# Fitting a minibinder to a DUF2147 protein from Sneathiella

A binder at this site must cover hydrophobic side chains on the target's strands while satisfying the acids, amides, histidines and backbone of the neighboring loops. Burying the former without stranding the latter is the chemical problem. The target is a DUF2147 domain-containing protein from Sneathiella, and the binder is a 63-residue helical miniprotein.

Target sequence: MRMMAIAAFTLLMMTGTALADKWTGLYQNVDHLDGAIGTLSVVKLEDGSYRIVVTTDALNHCPGGGPGIVTATGREEGDRLIRENVKYKCGDGPFQEGKGGAYMLDTNGVLSTETIFGHTVYFHRVHP

Starting binder: MKISMAELKKMFNSYFQKPLFEITPEEIEEFKKYVRERAGDGDDADEAVDELYLYLLSNDPLN

The predicted pose of the binder on its target:
Amino acid sequence: MRMMAIAAFTLLMMTGTALADKWTGLYQNVDHLDGAIGTLSVVKLEDGSYRIVVTTDALNHCPGGGPGIVTATGREEGDRLIRENVKYKCGDGPFQEGKGGAYMLDTNGVLSTETIFGHTVYFHRVHP
Amino acid sequence: MKISMAELKKMFNSYFQKPLFEITPEEIEEFKKYVRERAGDGDDADEAVDELYLYLLSNDPLN
Repeated sequence: MRMMAIAAFTLLMMTGTALADKWTGLYQNVDHLDGAIGTLSVVKLEDGSYRIVVTTDALNHCPGGGPGIVTATGREEGDRLIRENVKYKCGDGPFQEGKGGAYMLDTNGVLSTETIFGHTVYFHRVHP
Repeated sequence: MKISMAELKKMFNSYFQKPLFEITPEEIEEFKKYVRERAGDGDDADEAVDELYLYLLSNDPLN
């Protein structure tokens, strides 16, 4: 048994190691002033688009900078992940329409996006 | 100034009960006066508020 069993096992291991794409992962921003945490989750879907979810202790789109949740769809375009269909909610409030944008990922696993004020927010990959 | 940047962030968020992008330059100037009255002398407090405001604008994952 064999050469076929070894080949099949090898194929499974190779397919297992190829399951992660460039964008899929868990990323984190930690506010160095007060430790507030923003977590960004990116998952590639079967249709090739991405599901994006941000949970944060401090969303500046919310009154008083309170906690919020952001959801979006991602579409890969060149070296960018385009953020579309953005919605956010503040605390227990309703979801509201948010603005689109784009993510870039550097060779060190640092995900970044530019705010509407021209500044850059950074999230560091924590998984994988 | 006698308070930390973390304490200033808390003051800022308590003072402004609206989205960051709705805060006007005039309201930032009024907040600076509020901080000066409670936490320290003019220039240090004003610089700390400007630094905090820039930080908050640059640390917003949505926009």

All structures and effects here come from comparing computed models, not from measurement. Every mutation is in the binder, and each variant is built on and compared with the current lead.

## N13R

Asn13, in the binder's first helix, rests against target Gly64. The modelled interface improves, and N13R is carried forward. Arginine hydrogen-bonds to target Asn60 and packs on Gly64 and Gly65, probably because its length lets it lie along the glycines while reaching a polar partner.

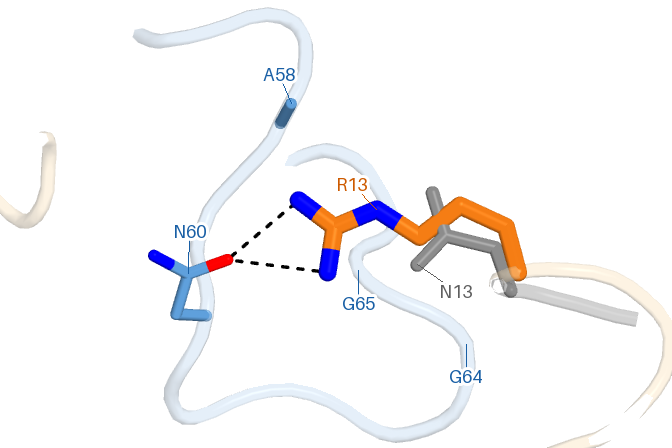
N13R near target Asn60, Gly64 and Gly65, with the old side chain gray, the new one orange and target residues blue. In every panel, a dashed line is a polar contact in that particular model; the text follows the consensus of the predictions, so the two can differ.

## K18L, P19Q and L54Y

Binder Lys18 grazes target residues 62–64, Pro19 packs on target His61, and Leu54 brushes target His119. The calculation disfavors this variant and gives no reliable placement, so contacts cannot explain the result.

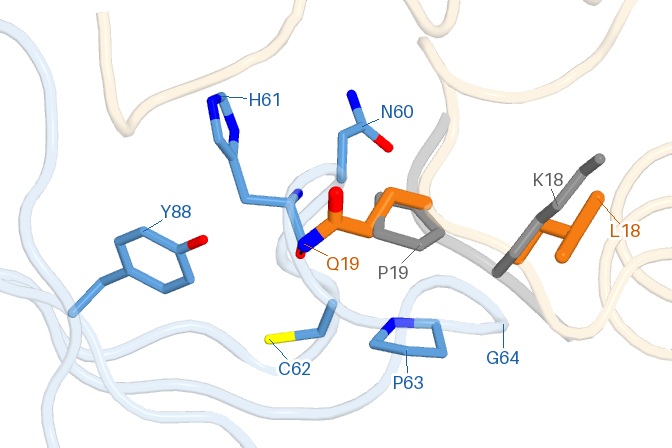
P19Q and K18L beside the target loop from Asn60 to Gly64.

## K18A, L20Y and L57W

Alongside the peripheral Lys18, this changes binder Leu20, which pairs backbones with target Asn60, and Leu57, which packs on target Phe117. Predicted binding is far weaker, with no dependable pose. The larger aromatics may crowd the site, though no mutation is isolated.

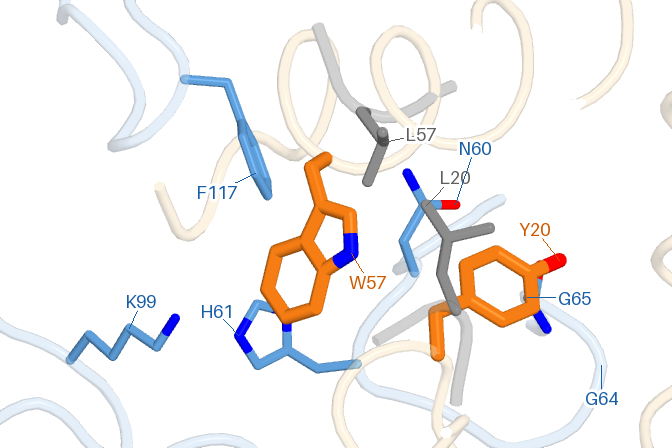
L20Y and L57W with target Asn60, His61 and Phe117.

## Q17E, F21W and L62V

Binder Gln17 skims target Pro63 and Gly64, and Phe21 touches target His61 and Phe117. Leu62 nestles among target Leu59, His61, Val70 and Tyr88. The trio is predicted to destabilize the complex. Its placement is uncertain, but valine might be too short to reach all of leucine's partners.

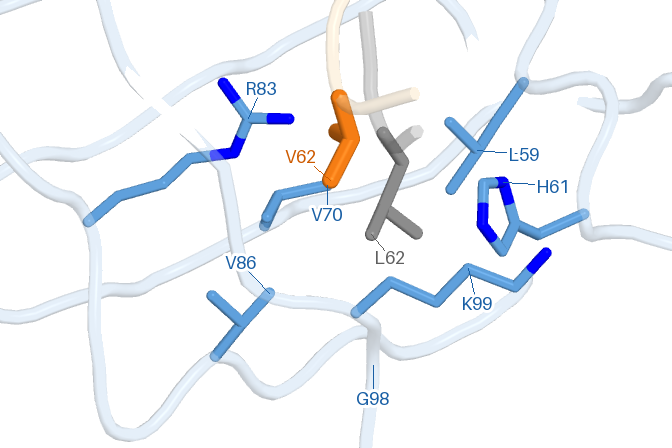
L62V among target Leu59, His61, Val70 and Arg83.

## R13L and S58R

Binder Arg13 hydrogen-bonds to target Asn60, while Ser58 in helix 3 packs on target His119. These mutations are expected to reduce affinity, and the pose is unresolved. Leucine's side chain cannot make that hydrogen bond, but either change could be responsible.

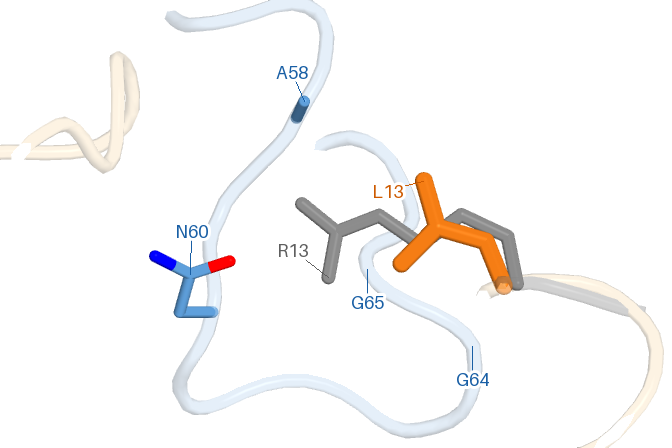
R13L overlaid on the earlier design's pose, near target Asn60, Gly64 and Gly65.

## K18I, L56Q and S58N

Binder Leu56 makes a backbone hydrogen bond to target Asn60, Ser58 meets target His119, and Lys18 lies at the rim. The modelled interface deteriorates. With no trustworthy arrangement to inspect, the cause stays open.

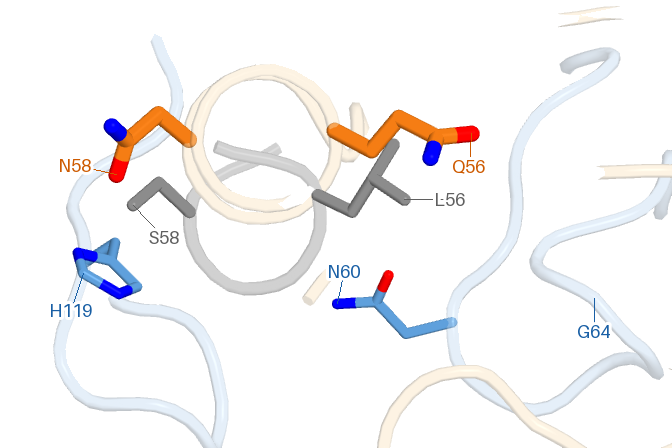
S58N and L56Q with target Asn60, Gly64 and His119.

## L20V

Binder Leu20 contacts target Asn60 through both packing and a backbone hydrogen bond. Valine alone is predicted to bind more weakly, and the model cannot place it securely. Its branching near the backbone may suit the loop poorly with these neighbors.

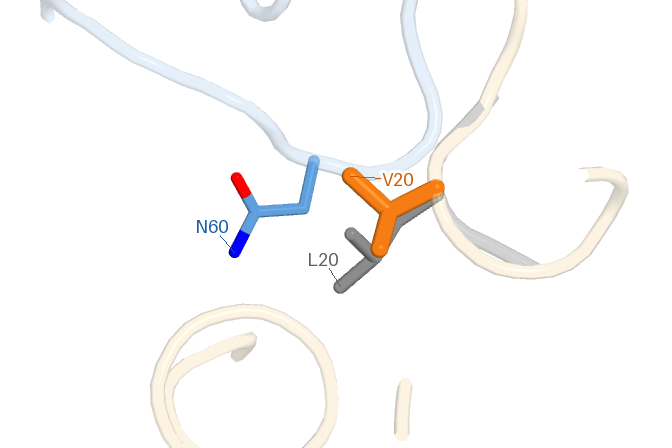
L20V next to target Asn60.

## K9R and Y55R

Binder Lys9 forms salt bridges with target Asp31 and Asp34. Tyr55 hydrogen-bonds to target Asp31 and His32 and also packs on Leu33. The pair is disfavored by the calculation, without a settled pose. Extra positive charge near the aspartates may not compensate for losing the ring.

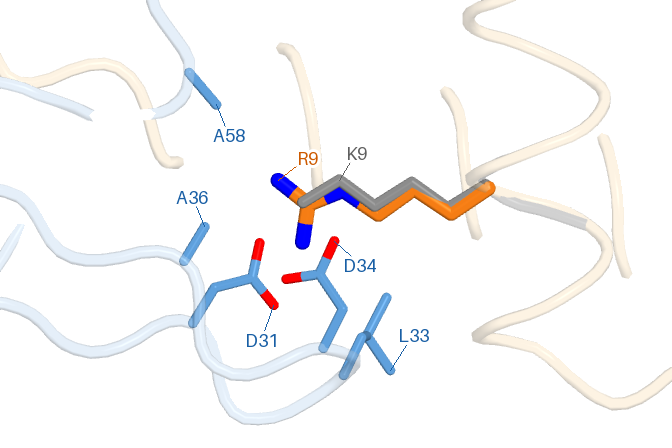
K9R superimposed on the earlier design's pose, near target Asp31, Leu33 and Asp34.

## R13H and S58T

Binder Arg13 spans target Asn60, Gly64 and Gly65, and Ser58 abuts target His119. Expected affinity falls, and the docking is doubtful. Histidine lacks arginine's reach and threonine adds bulk, but their effects cannot be separated.

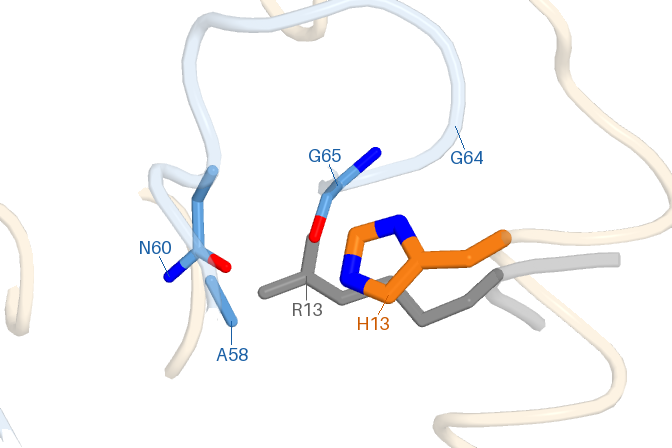
R13H beside target Asn60, Gly64 and Gly65.

## F21L and Y55R

Both mutations remove binder rings: Phe21 from target His61 and Phe117, and Tyr55 from target residues 31–33. This is predicted to destabilize the complex severely, leaving no credible pose. Y55R recurs, which casts suspicion on it without isolating it.

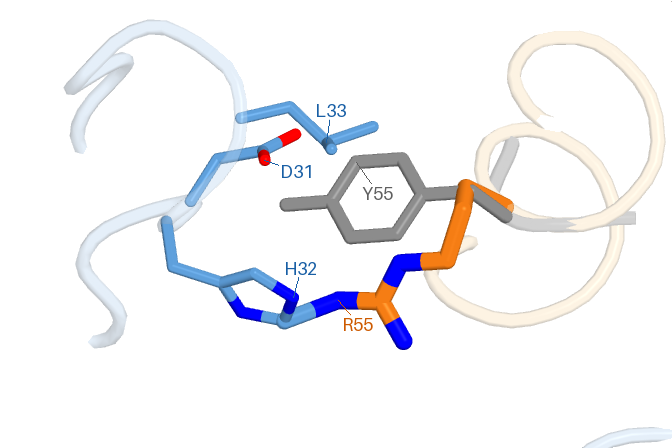
Y55R with target Asp31, His32 and Leu33.

## F21M and L56V

Binder Phe21 bridges target His61 and Phe117, while the Leu56 backbone bonds to target Asn60. The calculation disfavors the variant. Val56 keeps its bond, but Met21 retains only Phe117, and binder Asn63 loses a hydrogen bond to target Arg83. These losses may outweigh new bonds from binder Asp60 to target Asn60.

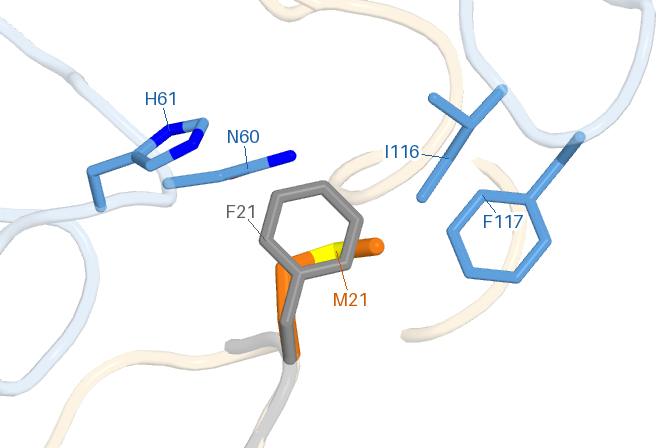
F21M near target His61 and Phe117.

## S58A and P61L

Binder Ser58 sits against target His119, and Pro61, in the tail, touches target Leu59 and Phe123. The pair is expected to enhance affinity and joins the lead. Ala58 keeps its packing and gains a backbone hydrogen bond to target Thr115. Leu61 covers target Asn29, Thr56 and Phe123, and the binder's Leu62 backbone bonds to target Arg83. Leucine plausibly fills the strand surface better, although the credit is shared.

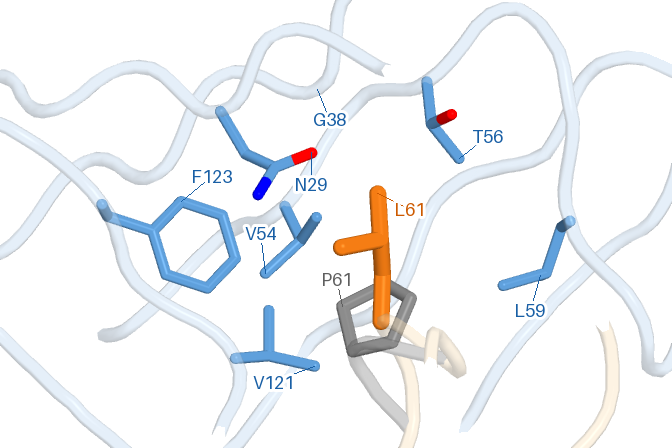
P61L among target Asn29, Thr56, Leu59 and Phe123.

## F21W, A58R and L61H

Binder Phe21 now packs on target His61, Ala58 adjoins target Thr115 and His119, and Leu61 lies on the target's strands. The modelled interface deteriorates sharply, and no convincing pose emerges. Added bulk or buried polarity could be the cause.

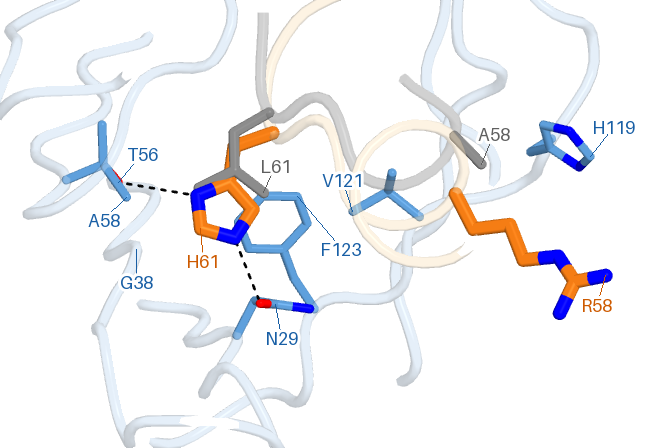
L61H and A58R with target Asn29, Thr56, His119 and Phe123.

## P19A, L20V and F21P

In this binder loop, Pro19 touches target His61 and Pro63, Leu20 pairs with target Asn60, and Phe21 packs on target His61. The variant is predicted to bind more tightly and becomes the current lead. The Asn60 and His61 contacts persist, while binder Leu56 gains packing on target Asn60 and binder Asn59 hydrogen-bonds to target His119. Since L20V alone is disfavored, moving the proline may reshape the loop to accommodate valine.

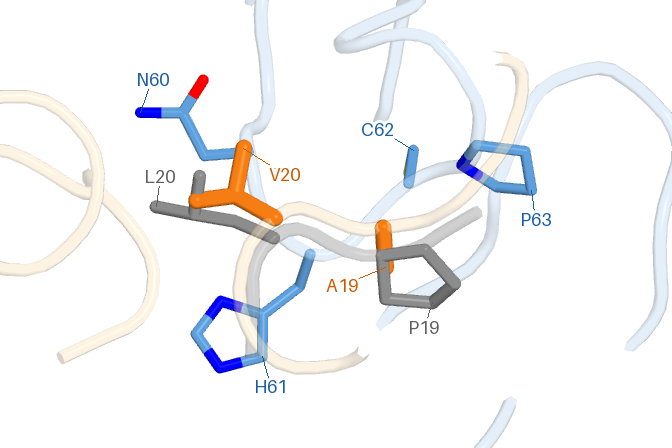
P19A and L20V along target Asn60 to Pro63.

## A58I

Binder Ala58 packs on target His119, its backbone bonded to target Thr115. Isoleucine is predicted to destabilize the complex. It keeps both contacts, and others appear elsewhere, but binder Leu57 leaves target Phe117 and binder Asn59 leaves target His119. The bulkier side chain probably displaces its neighbors, consistent with the setbacks in variants carrying arginine, asparagine or threonine here.

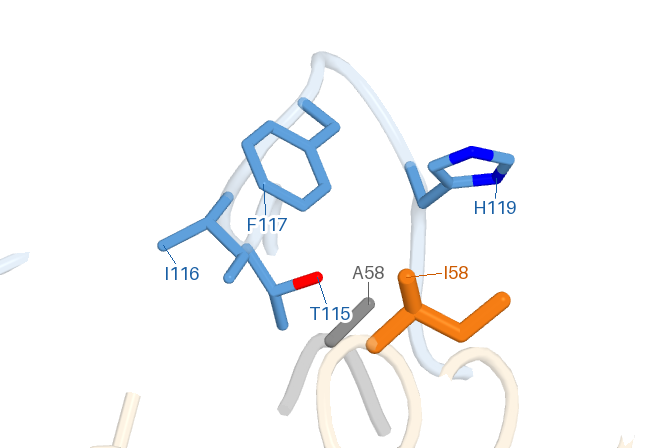
A58I beside target Thr115, Phe117 and His119.

## Q17K, Y34E and N59S

Binder Gln17 skims target Pro63 and Gly64, Tyr34 in helix 2 has no consistent target partner, and Asn59 hydrogen-bonds to target His119. The calculation favors the combination, and it is kept. Lys17 remains peripheral, Glu34 makes no lasting contact, and Ser59 gives up the hydrogen bond. Binder Ala19 gains packing on target Cys62, but the contacts do not really explain the improvement.

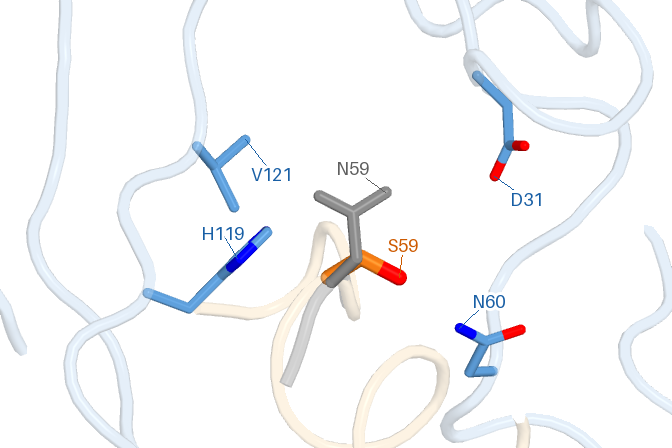
N59S near target Asn60, His119 and Val121.

## What this target wants

The best design carries N13R, Q17K, P19A, L20V, F21P, Y34E, S58A, N59S and P61L. The calculation strongly favors it over the start and models its interface with confidence.

Final binder: MKISMAELKKMFRSYFKKAVPEITPEEIEEFKKEVRERAGDGDDADEAVDELYLYLLASDLLN

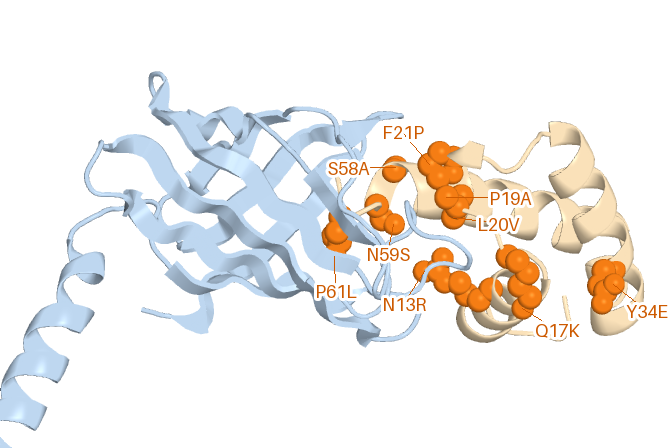
The final complex, with the target pale blue, the binder pale orange and the mutated side chains as orange spheres.

The predictions favor a long, hydrogen-bonding arginine at binder position 13, facing target Asn60, and a small residue at 58, against target His119. They also favor leucines at binder positions 61 and 62, the first over target Val54, Thr56 and Phe123, the second against target Val70 and Tyr88. Binder Ala19, Val20 and Pro21 are best treated as a unit along target Asn60 and His61.

Binder Lys9 supplies charge for target Asp31 and Asp34, Tyr55 offers a hydrogen-bonding ring to target residues 31–33, and Leu57 covers target Phe117, though none is tested alone. The models argue against bulk at binder position 58, against L20V without its accompanying loop changes and, more tentatively, against replacing Tyr55 with arginine or putting histidine at 61.